Mutating a minibinder against an ArsR/SmtB family transcription factor

The surface covered by the binder was a largely helical face of an ArsR/SmtB family transcription factor from Salinispora arenicola. It combined nonpolar side chains from the middle and the C-terminal end of the target chain with several polar and charged ones. The binder was a helical miniprotein of 75 residues. All structures and binding outcomes described here were computed, and none was measured.

Target sequence: MVVHLFLLAGRYPGSPTCTARSKSAMVGHFANSRYDGGMATVDVLKTLASEPRLHILQWMKQPSRHFTQQDGIDMVATGVCVKQVADKLGMTQSTASQYLAMLLQADLLIAERIGKYTYYRRNEAAIARFVEAMNREL

Starting binder sequence: MSVLDELDDFLAEIDAAPDPGSSPERQVKAVSILAKLLTAPIPPEERRRRARELLDHMRRGGLLEAFVRFLTGEQ

This is the structural model for those sequences.
């Protein structure tokens, strides 16, 4: 199970804007985290407002239908790596990594590092919580 | 173009479509408009009213159900 998940999620996606600009933006973000459940829901909605990011989640439902199998890795129980996602998208690994980081930051994926590679799979509990929150709050 | 103009155009688009929920592009557009609306610098009561209006149109057209099924992986 994965300690590095929080470092990746907490540092890359939001760091340049919040750190470079203003401490009040950082404070406002914490205050907004106490603002009704809409902040978390809005972040997930923004993340899902992207065809490639939606497709990644869809493909991971049945990864054997969409990704080339990597020997020794269970694509459902463990997940798929950046290269597998990049190959499916027809895009660079840098772009695929960026999409995966955004999905991870929104808590829609679980990351697990095995050896030199990180594998990503669906966070089904968080996805279900988001759907329930949409039905309740919106 | 404001998010409210974008919303009005989108509501007209889905009202005219025979099967609004069949298009992944429309699902993304709906989600994008909703996200912009929830963060728009407009009065909170107007924000809530417009968001409910969008969600009601998505529900009636089957777009919300289609998006949820696409997301959760049920066939």
């Amino acid at each position: 199970m994965v300690v590095h998940l929080f470092l990746l999620a907490g540092r890359y996606p939001g760091s340049p804007t919040c750190t470079a600009r203003s401490k009040s933006a950082m404070v406002g973000h914490f205050a907004n985290s106490r603002y009704d459940g809409g902040m978390a829901t809005v972040d997930v909605l923004k993340t899902l407002a992207s065809e490639p990011r939606l497709h990644i989640l869809q493909w991971m439902k049945q990864p054997s239908r969409h990704f080339t199998q990597q020997d020794g890795i269970d694509m459902v129980a463990t997940g798929v790596c950046v290269k597998q996602v990049a190959d499916k998208l027809g895009m660079t690994q840098s772009t695929a990594s960026q999409y995966l980081a955004m999905l991870l930051q929104a808590d829609l994926l679980i990351a697990e590092r095995i050896g030199k590679y990180t594998y990503y799979r669906r966070n089904e509990a968080a996805i279900a919580r988001f759907v329930e929150a949409m039905n309740r709050e919106l | 173009m404001s998010v409210l103009d974008e919303l009005d155009d989108f509501l007209a688009e889905i009202d005219a479509a025979p099967d609004p929920g069949s298009s992944p592009e429309r699902q993304v557009k709906a989600v994008s408009i909703l996200a912009k609306l929830l963060t728009a610098p407009i009065p909170p009561e107007e924000r809530r009213r417009r968001a409910r209006e969008l969600l009601d149109h998505m529900r009636r057209g089957g777009l919300l159900e289609a998006f949820v099924r696409f997301l959760t992986g049920e066939q």

In the starting model, binder helix 2 lay along the target from Val42 to Glu51, and helix 3 met the target's last residue, Leu138. Helix 4 covered target residues Leu48, Leu54, Gln58, Ile127, Phe130, Val131 and Met134. Each round mutated the binder and compared the variant with the current lead, initially the starting design.

1. With p.Pro24Ile in helix 2, the modelled interface improved. Proline had only grazed the target's Glu51, whereas isoleucine rested against Glu51, Leu54 and His55. Its branched hydrocarbon side chain probably covered nonpolar surface that the compact proline ring could not reach. This variant became the current lead.

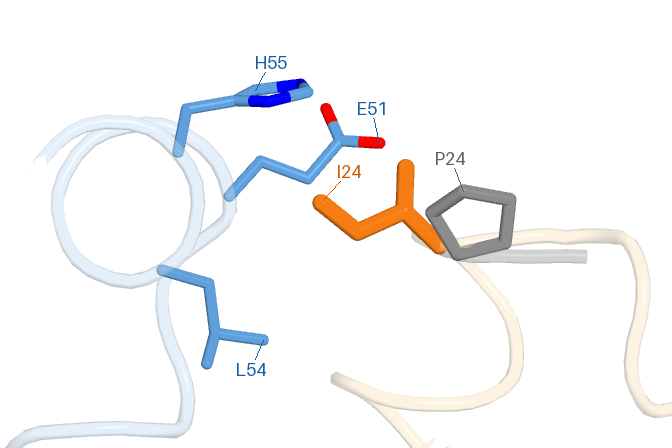
The p.Pro24Ile mutation beside target Glu51, Leu54 and His55, with the old side chain in gray, the new one in orange and target residues in blue. Only one of the repeated predictions is pictured each time, with dashes for its possible hydrogen bonds; the text counts only contacts that most of the models share.

2. The pair p.Arg59Phe and p.Phe70Trp lowered predicted affinity and was discarded. In helix 3, Arg59 had brushed the target's Leu138, and phenylalanine found no lasting partner. In helix 4, Phe70 had lain against target Leu54, His55 and Gln58, but tryptophan only skimmed Leu54, Gln58 and Lys61. The larger ring may have fitted poorly, although contacts were also gained and lost elsewhere and neither mutation was tested alone.

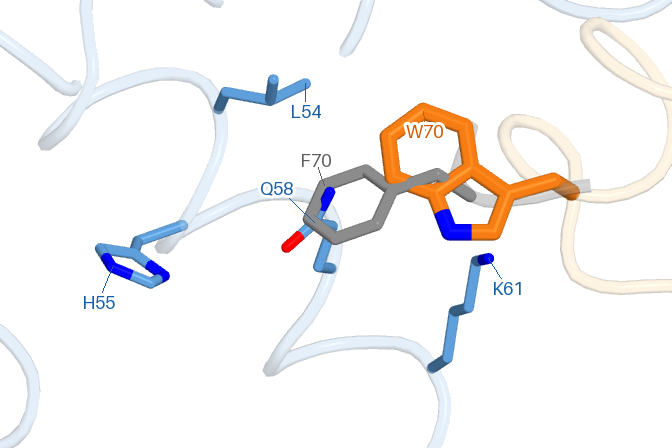
Position 70 in p.Phe70Trp, with target Leu54, His55, Gln58 and Lys61.

3. Introducing p.Val28Pro was expected to reduce affinity, so valine stayed. Proline kept valine's contacts with target Ala49, Ser50 and Glu51 and added Leu54. However, binder Ile24 lost its hold on Glu51 and Leu54, and binder Ala35 left Lys46. Proline lacks a backbone amide hydrogen and may have altered how helix 2 sat, at a cost to its neighbors.

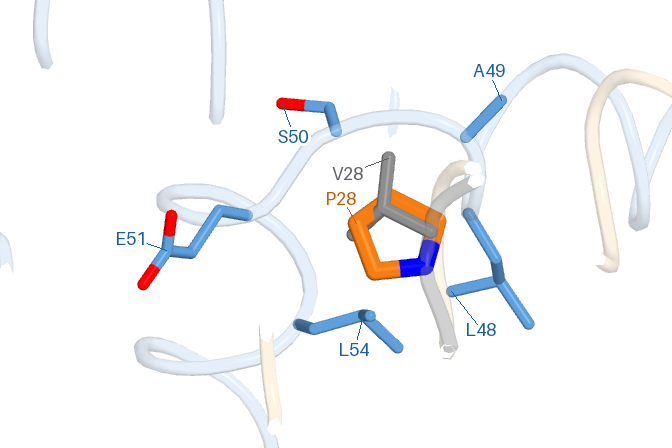
The site of p.Val28Pro, alongside target Leu48, Ala49, Ser50, Glu51 and Leu54.

4. The variant carrying p.Leu71Thr was expected to be a weaker binder and was set aside. Leucine had reached from helix 4 into a hydrophobic pocket lined by target Leu48, Ile127 and Phe130. Threonine retained only the backbone hydrogen bond to target Arg122. Being shorter and more polar, it presumably left the pocket unfilled.

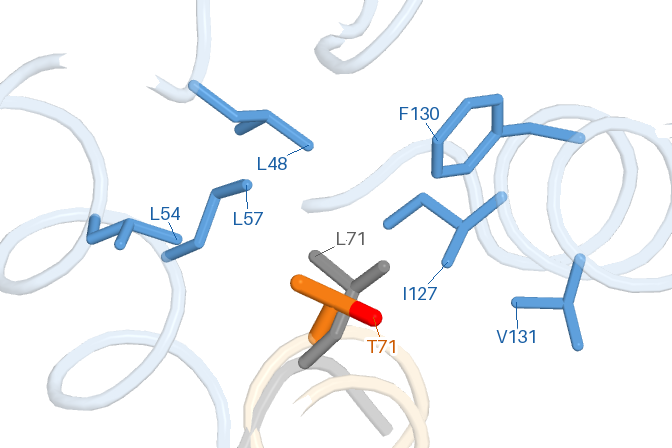
The p.Leu71Thr mutation shown with target Leu48, Ile127, Phe130 and nearby residues.

5. When p.Leu34Ile was combined with p.Leu71Glu, the modelled interface deteriorated, and the current lead was retained. Ile34 preserved the contact with target Leu45 and added Leu138. Glu71 gave up both the pocket and the bond to Arg122, hydrogen-bonding instead to target Asn135 as the binder shifted position. The cost of burying a carboxylate offered a plausible explanation, though a contribution from position 34 could not be excluded.

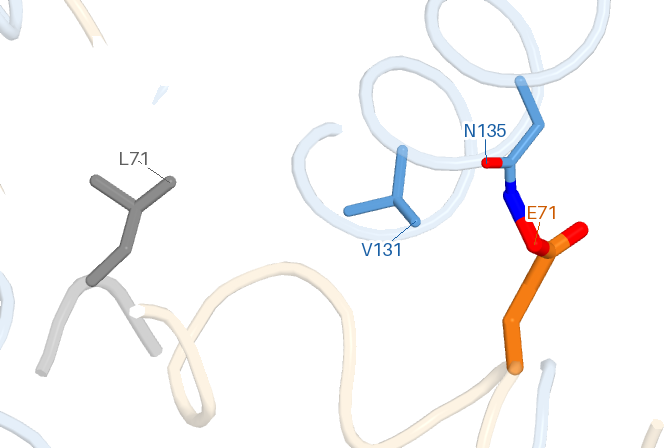
The p.Leu71Glu mutation near target Val131 and Asn135, with the old binder superimposed on the new pose.

6. Together, p.Glu25Val and p.Ala35Ser left predicted affinity essentially unchanged, and neither was adopted. Valine, like glutamate, made only marginal contact with the target's Glu51, so removing a negative charge near another brought no evident benefit in this pair. Serine, little larger than alanine, sat against the same target residues, Leu45 and Lys46.

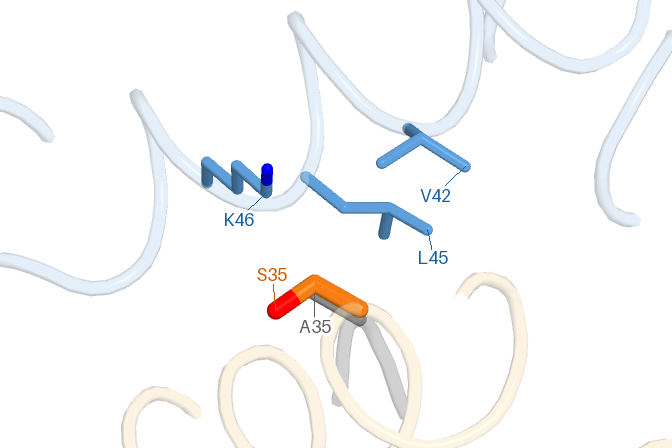
Position 35 in p.Ala35Ser, with target Val42, Leu45 and Lys46.

7. After p.Ile24Lys and p.Leu71Trp, predicted affinity was much lower, and both were rejected. Lysine lost isoleucine's contacts with target Glu51, Leu54 and His55, forming no persistent salt bridge despite the nearby glutamate. Tryptophan kept leucine's partners and extended to target Leu54, Leu57 and Leu108. The loss at position 24, crowding at position 71, or both could have been responsible; wider contact in the pocket did not rescue the pair.

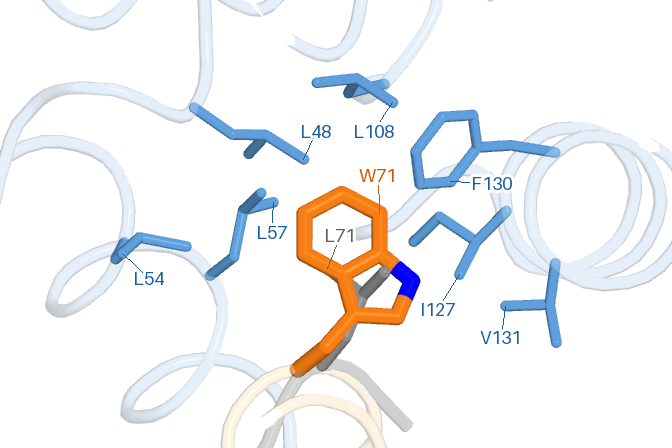
The p.Leu71Trp mutation among target Leu48, Leu54, Leu57, Leu108, Ile127, Phe130 and Val131.

8. With p.Glu53Ala and p.Phe70Met, the modelled interface was about as good as before, and the current lead stood. Position 53 in helix 3 had no regular contact with the target in either form. Methionine kept phenylalanine's contacts with target Leu54 and Gln58, lost His55, and made a backbone hydrogen bond to Lys61. A flexible nonpolar chain could apparently stand in for the aromatic ring.

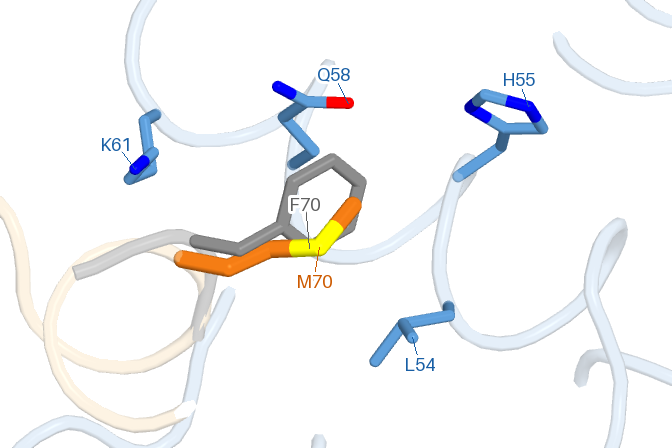
The site of p.Phe70Met, with target Leu54, His55, Gln58 and Lys61.

9. Combining p.Glu25Gln with p.Leu34Val was expected to reduce affinity, so the pair went no further. Glutamine turned a glancing contact with target Glu51 into a hydrogen bond, and valine still met target Leu45. These contacts did not explain the decline, although the shorter valine might have covered Leu45 less well than leucine had.

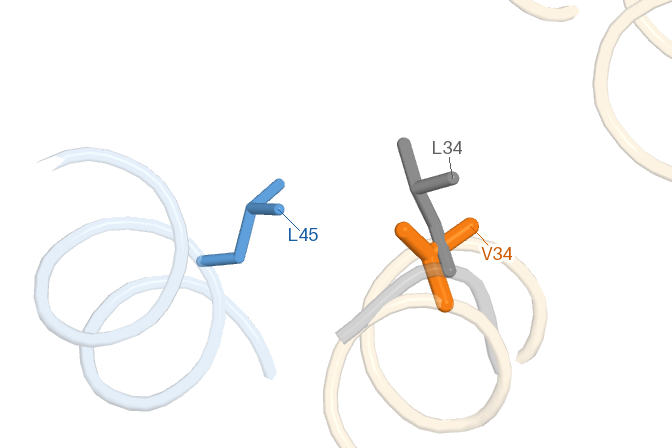
The p.Leu34Val mutation opposite target Leu45.

10. The single mutation p.Thr39Phe made the modelled interface deteriorate sharply and was dropped. Threonine in helix 2 had lightly touched the target's Val42, while phenylalanine pressed against both Val42 and Lys46. Farther along the helix, binder Ile24 lost contact with Glu51. The bulky ring may have disturbed the seating of the helix, but the contacts hardly accounted for so large an effect.

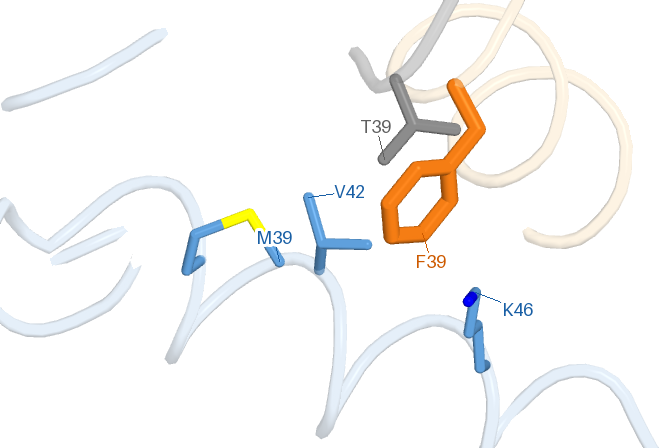
Position 39 in p.Thr39Phe, with target Met39, Val42 and Lys46.

11. A far weaker binder was expected from p.Val31Glu, which was not kept. Valine had occupied a nonpolar patch formed by target Leu45, Leu48 and Ala49. Glutamate remained against Leu48 and Ala49 but lost Leu45, and binder Phe67 parted from Leu54. The patch offered no positive partner, so stripping water from the carboxylate was probably costly.

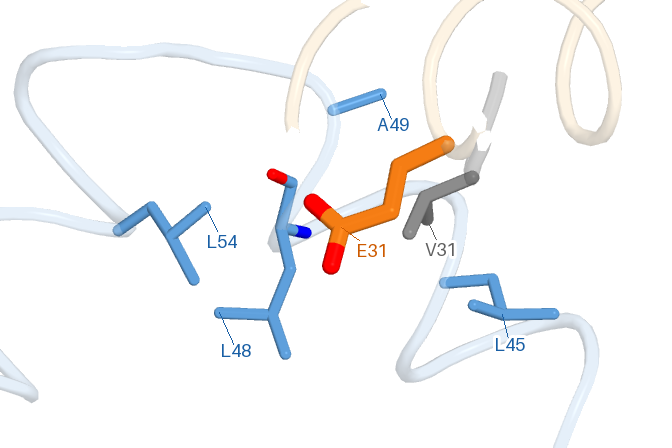
The p.Val31Glu mutation beside target Leu45, Leu48, Ala49 and Leu54.

12. Predicted affinity was lower with p.Leu71Ala, and leucine was retained. Like threonine, alanine preserved the backbone bond to target Arg122 but lost Leu48, Ile127 and Phe130. Because alanine is nonpolar, the result suggested that polarity alone did not explain round 4: the side chain also needed enough length to enter the pocket.

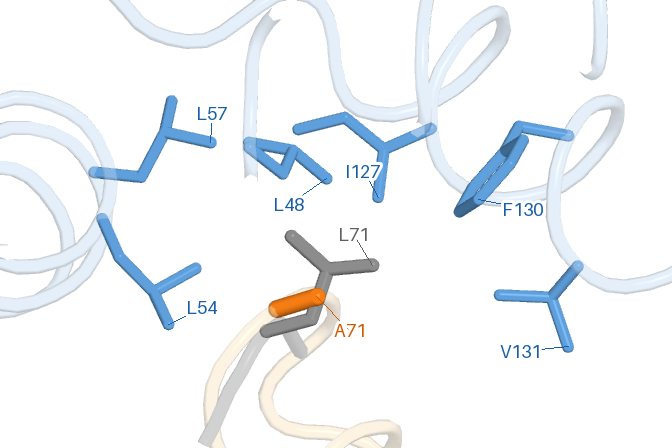
The site of p.Leu71Ala, with target Leu48, Ile127, Phe130 and nearby residues.

13. The combination of p.Gln27Lys and p.Thr72Arg was expected to enhance affinity, and both passed into the current lead. In helix 2, Gln27 had lacked a stable partner, and lysine just reached the target's Leu54. Thr72 had made a backbone hydrogen bond to target Lys61, which arginine exchanged for faint contacts with Lys61, Arg122 and Val131. Such slight contacts left the gain unexplained, and it could not be assigned to either mutation.

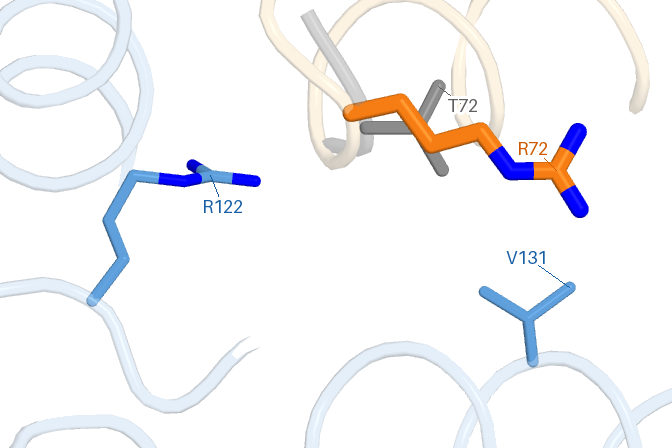
The p.Thr72Arg mutation near target Arg122 and Val131.

14. With p.Val31Pro and p.Phe70Leu, the modelled interface improved, and this variant took over as the current lead. Proline covered the same target residues as valine, Leu45, Leu48 and Ala49, and unlike glutamate it kept the patch nonpolar. Leucine held target Leu54 but relinquished Gln58. Elsewhere, binder Phe67 gained Leu48 while Ile24 lost Leu54. The smaller side chains may have allowed a closer fit, but their separate effects were unknown.

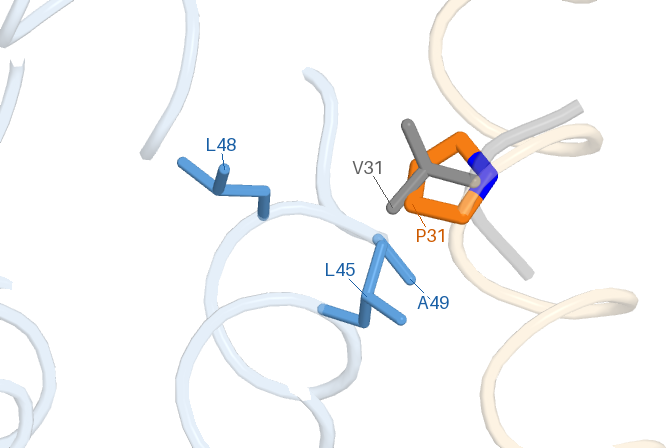
Position 31 in p.Val31Pro, with target Leu45, Leu48 and Ala49.

15. Pairing p.Leu38Asn with p.Leu70Gly was expected to reduce affinity severely, and the variant was abandoned. The leucines had rested on target Val42 and Leu54, respectively, and without them the binder could not be placed reliably on the target. A polar amide at one site and the absence of a side chain at the other probably removed hydrophobic support from both helices.

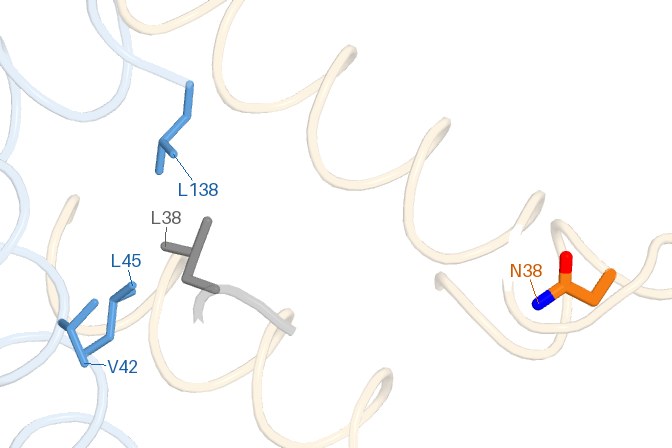
The p.Leu38Asn mutation near target Val42, Leu45 and Leu138, with the variant superimposed on the earlier design's pose.

16. For p.Leu38Val with p.Leu70Tyr, predicted affinity was far lower, so both leucines remained. Valine merely brushed target Val42 and Leu138, where leucine had sat firmly against Val42. Tyrosine met target Gln58 in place of Leu54, and binder Phe67 lost Leu48. Weakened nonpolar packing at either site, or at both, could have caused the drop.

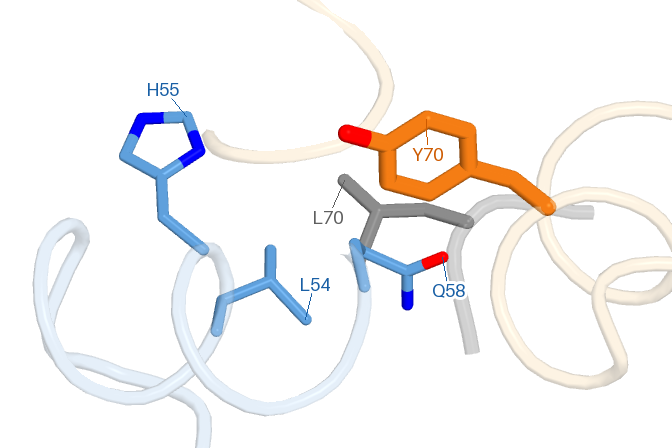
The site of p.Leu70Tyr, with target Leu54, His55 and Gln58.

17. The modelled interface deteriorated markedly under p.Ala35Leu and p.Leu55Lys, and neither was carried forward. Leu35 added target Val42 and Lys46 to alanine's contact with Leu45, but binder Pro31 lost Leu45 and Ala49, and binder Thr39 lost Val42. This suggested that the larger side chain had wedged helix 2 away. Lys55 still met target Leu138, although placing a charge beside that nonpolar side chain may also have contributed.

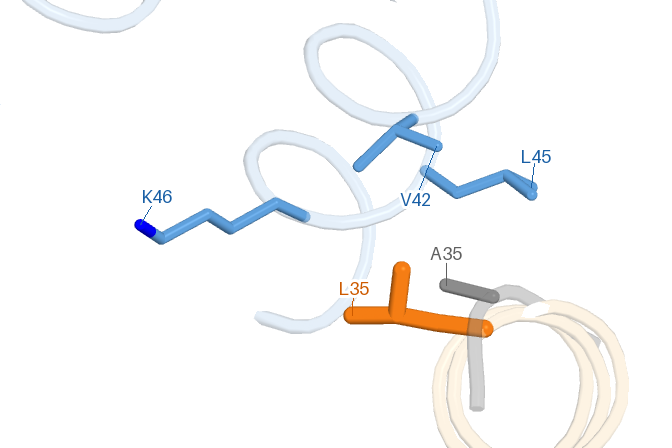
The p.Ala35Leu mutation beside target Val42, Leu45 and Lys46.

18. The variant with p.Ile24Tyr and p.Leu38Phe was expected to be a much weaker binder and was rejected. Tyrosine kept isoleucine's contacts with target Glu51 and His55, added Leu54, and hydrogen-bonded to His55 and Gln58. Phenylalanine spread from target Val42 to Leu45 and Leu138, while binder Thr39 lost Val42. The richer contacts did not explain the outcome, though one or both rings may have been too bulky.

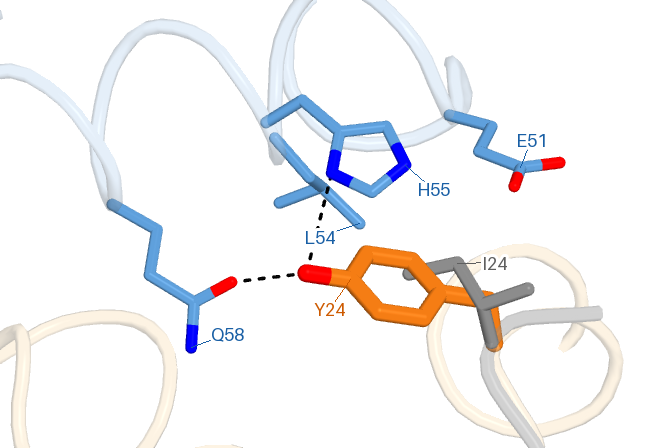
Position 24 in p.Ile24Tyr, with target Glu51, Leu54, His55 and Gln58.

The best design overall was the lead from round 14, carrying p.Pro24Ile, p.Gln27Lys, p.Val31Pro, p.Phe70Leu and p.Thr72Arg. Its interface was modelled with confidence, and its predicted affinity was far higher than that of the starting design.

Final binder sequence: MSVLDELDDFLAEIDAAPDPGSSIERKVKAPSILAKLLTAPIPPEERRRRARELLDHMRRGGLLEAFVRLLRGEQ

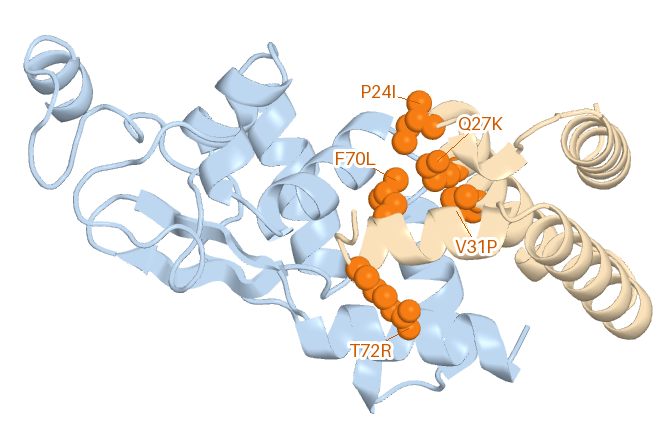
The final complex, with the target in pale blue, the binder in pale orange and side chains that differ from the start as orange spheres.

For this target, the predictions favored nonpolar side chains of closely matched size. On binder helix 2, these were isoleucine at 24 against target Glu51 and His55, valine at 28 over Ala49 to Glu51, and a compact residue, proline or valine, at 31 over Leu45, Leu48 and Ala49. Leucines at 34 and 38 and a small residue at 35 covered target Leu45 and Val42, although these preferences rested on paired mutations.

On helix 4, the predictions favored leucine at 71, filling the pocket by target Leu48 and Phe130 while its backbone bonded to Arg122. Position 70 accommodated leucine, methionine or phenylalanine against target Leu54. Binder Phe67 and Val68, never varied, covered target Leu48, Met134 and Val131, while Leu55 of helix 3 met Leu138. Lys27 and Arg72 were favored as a pair at the margins.

The clearest things to avoid were a negative charge at 31, proline at 28, a bulky ring at 39 and a short side chain at 71. Paired mutations also cast doubt on added bulk at 24, 35, 38, 70 and 71 and on charge at 24, 55 and 71. Extra contacts and hydrogen bonds were not in themselves a sign of higher predicted affinity.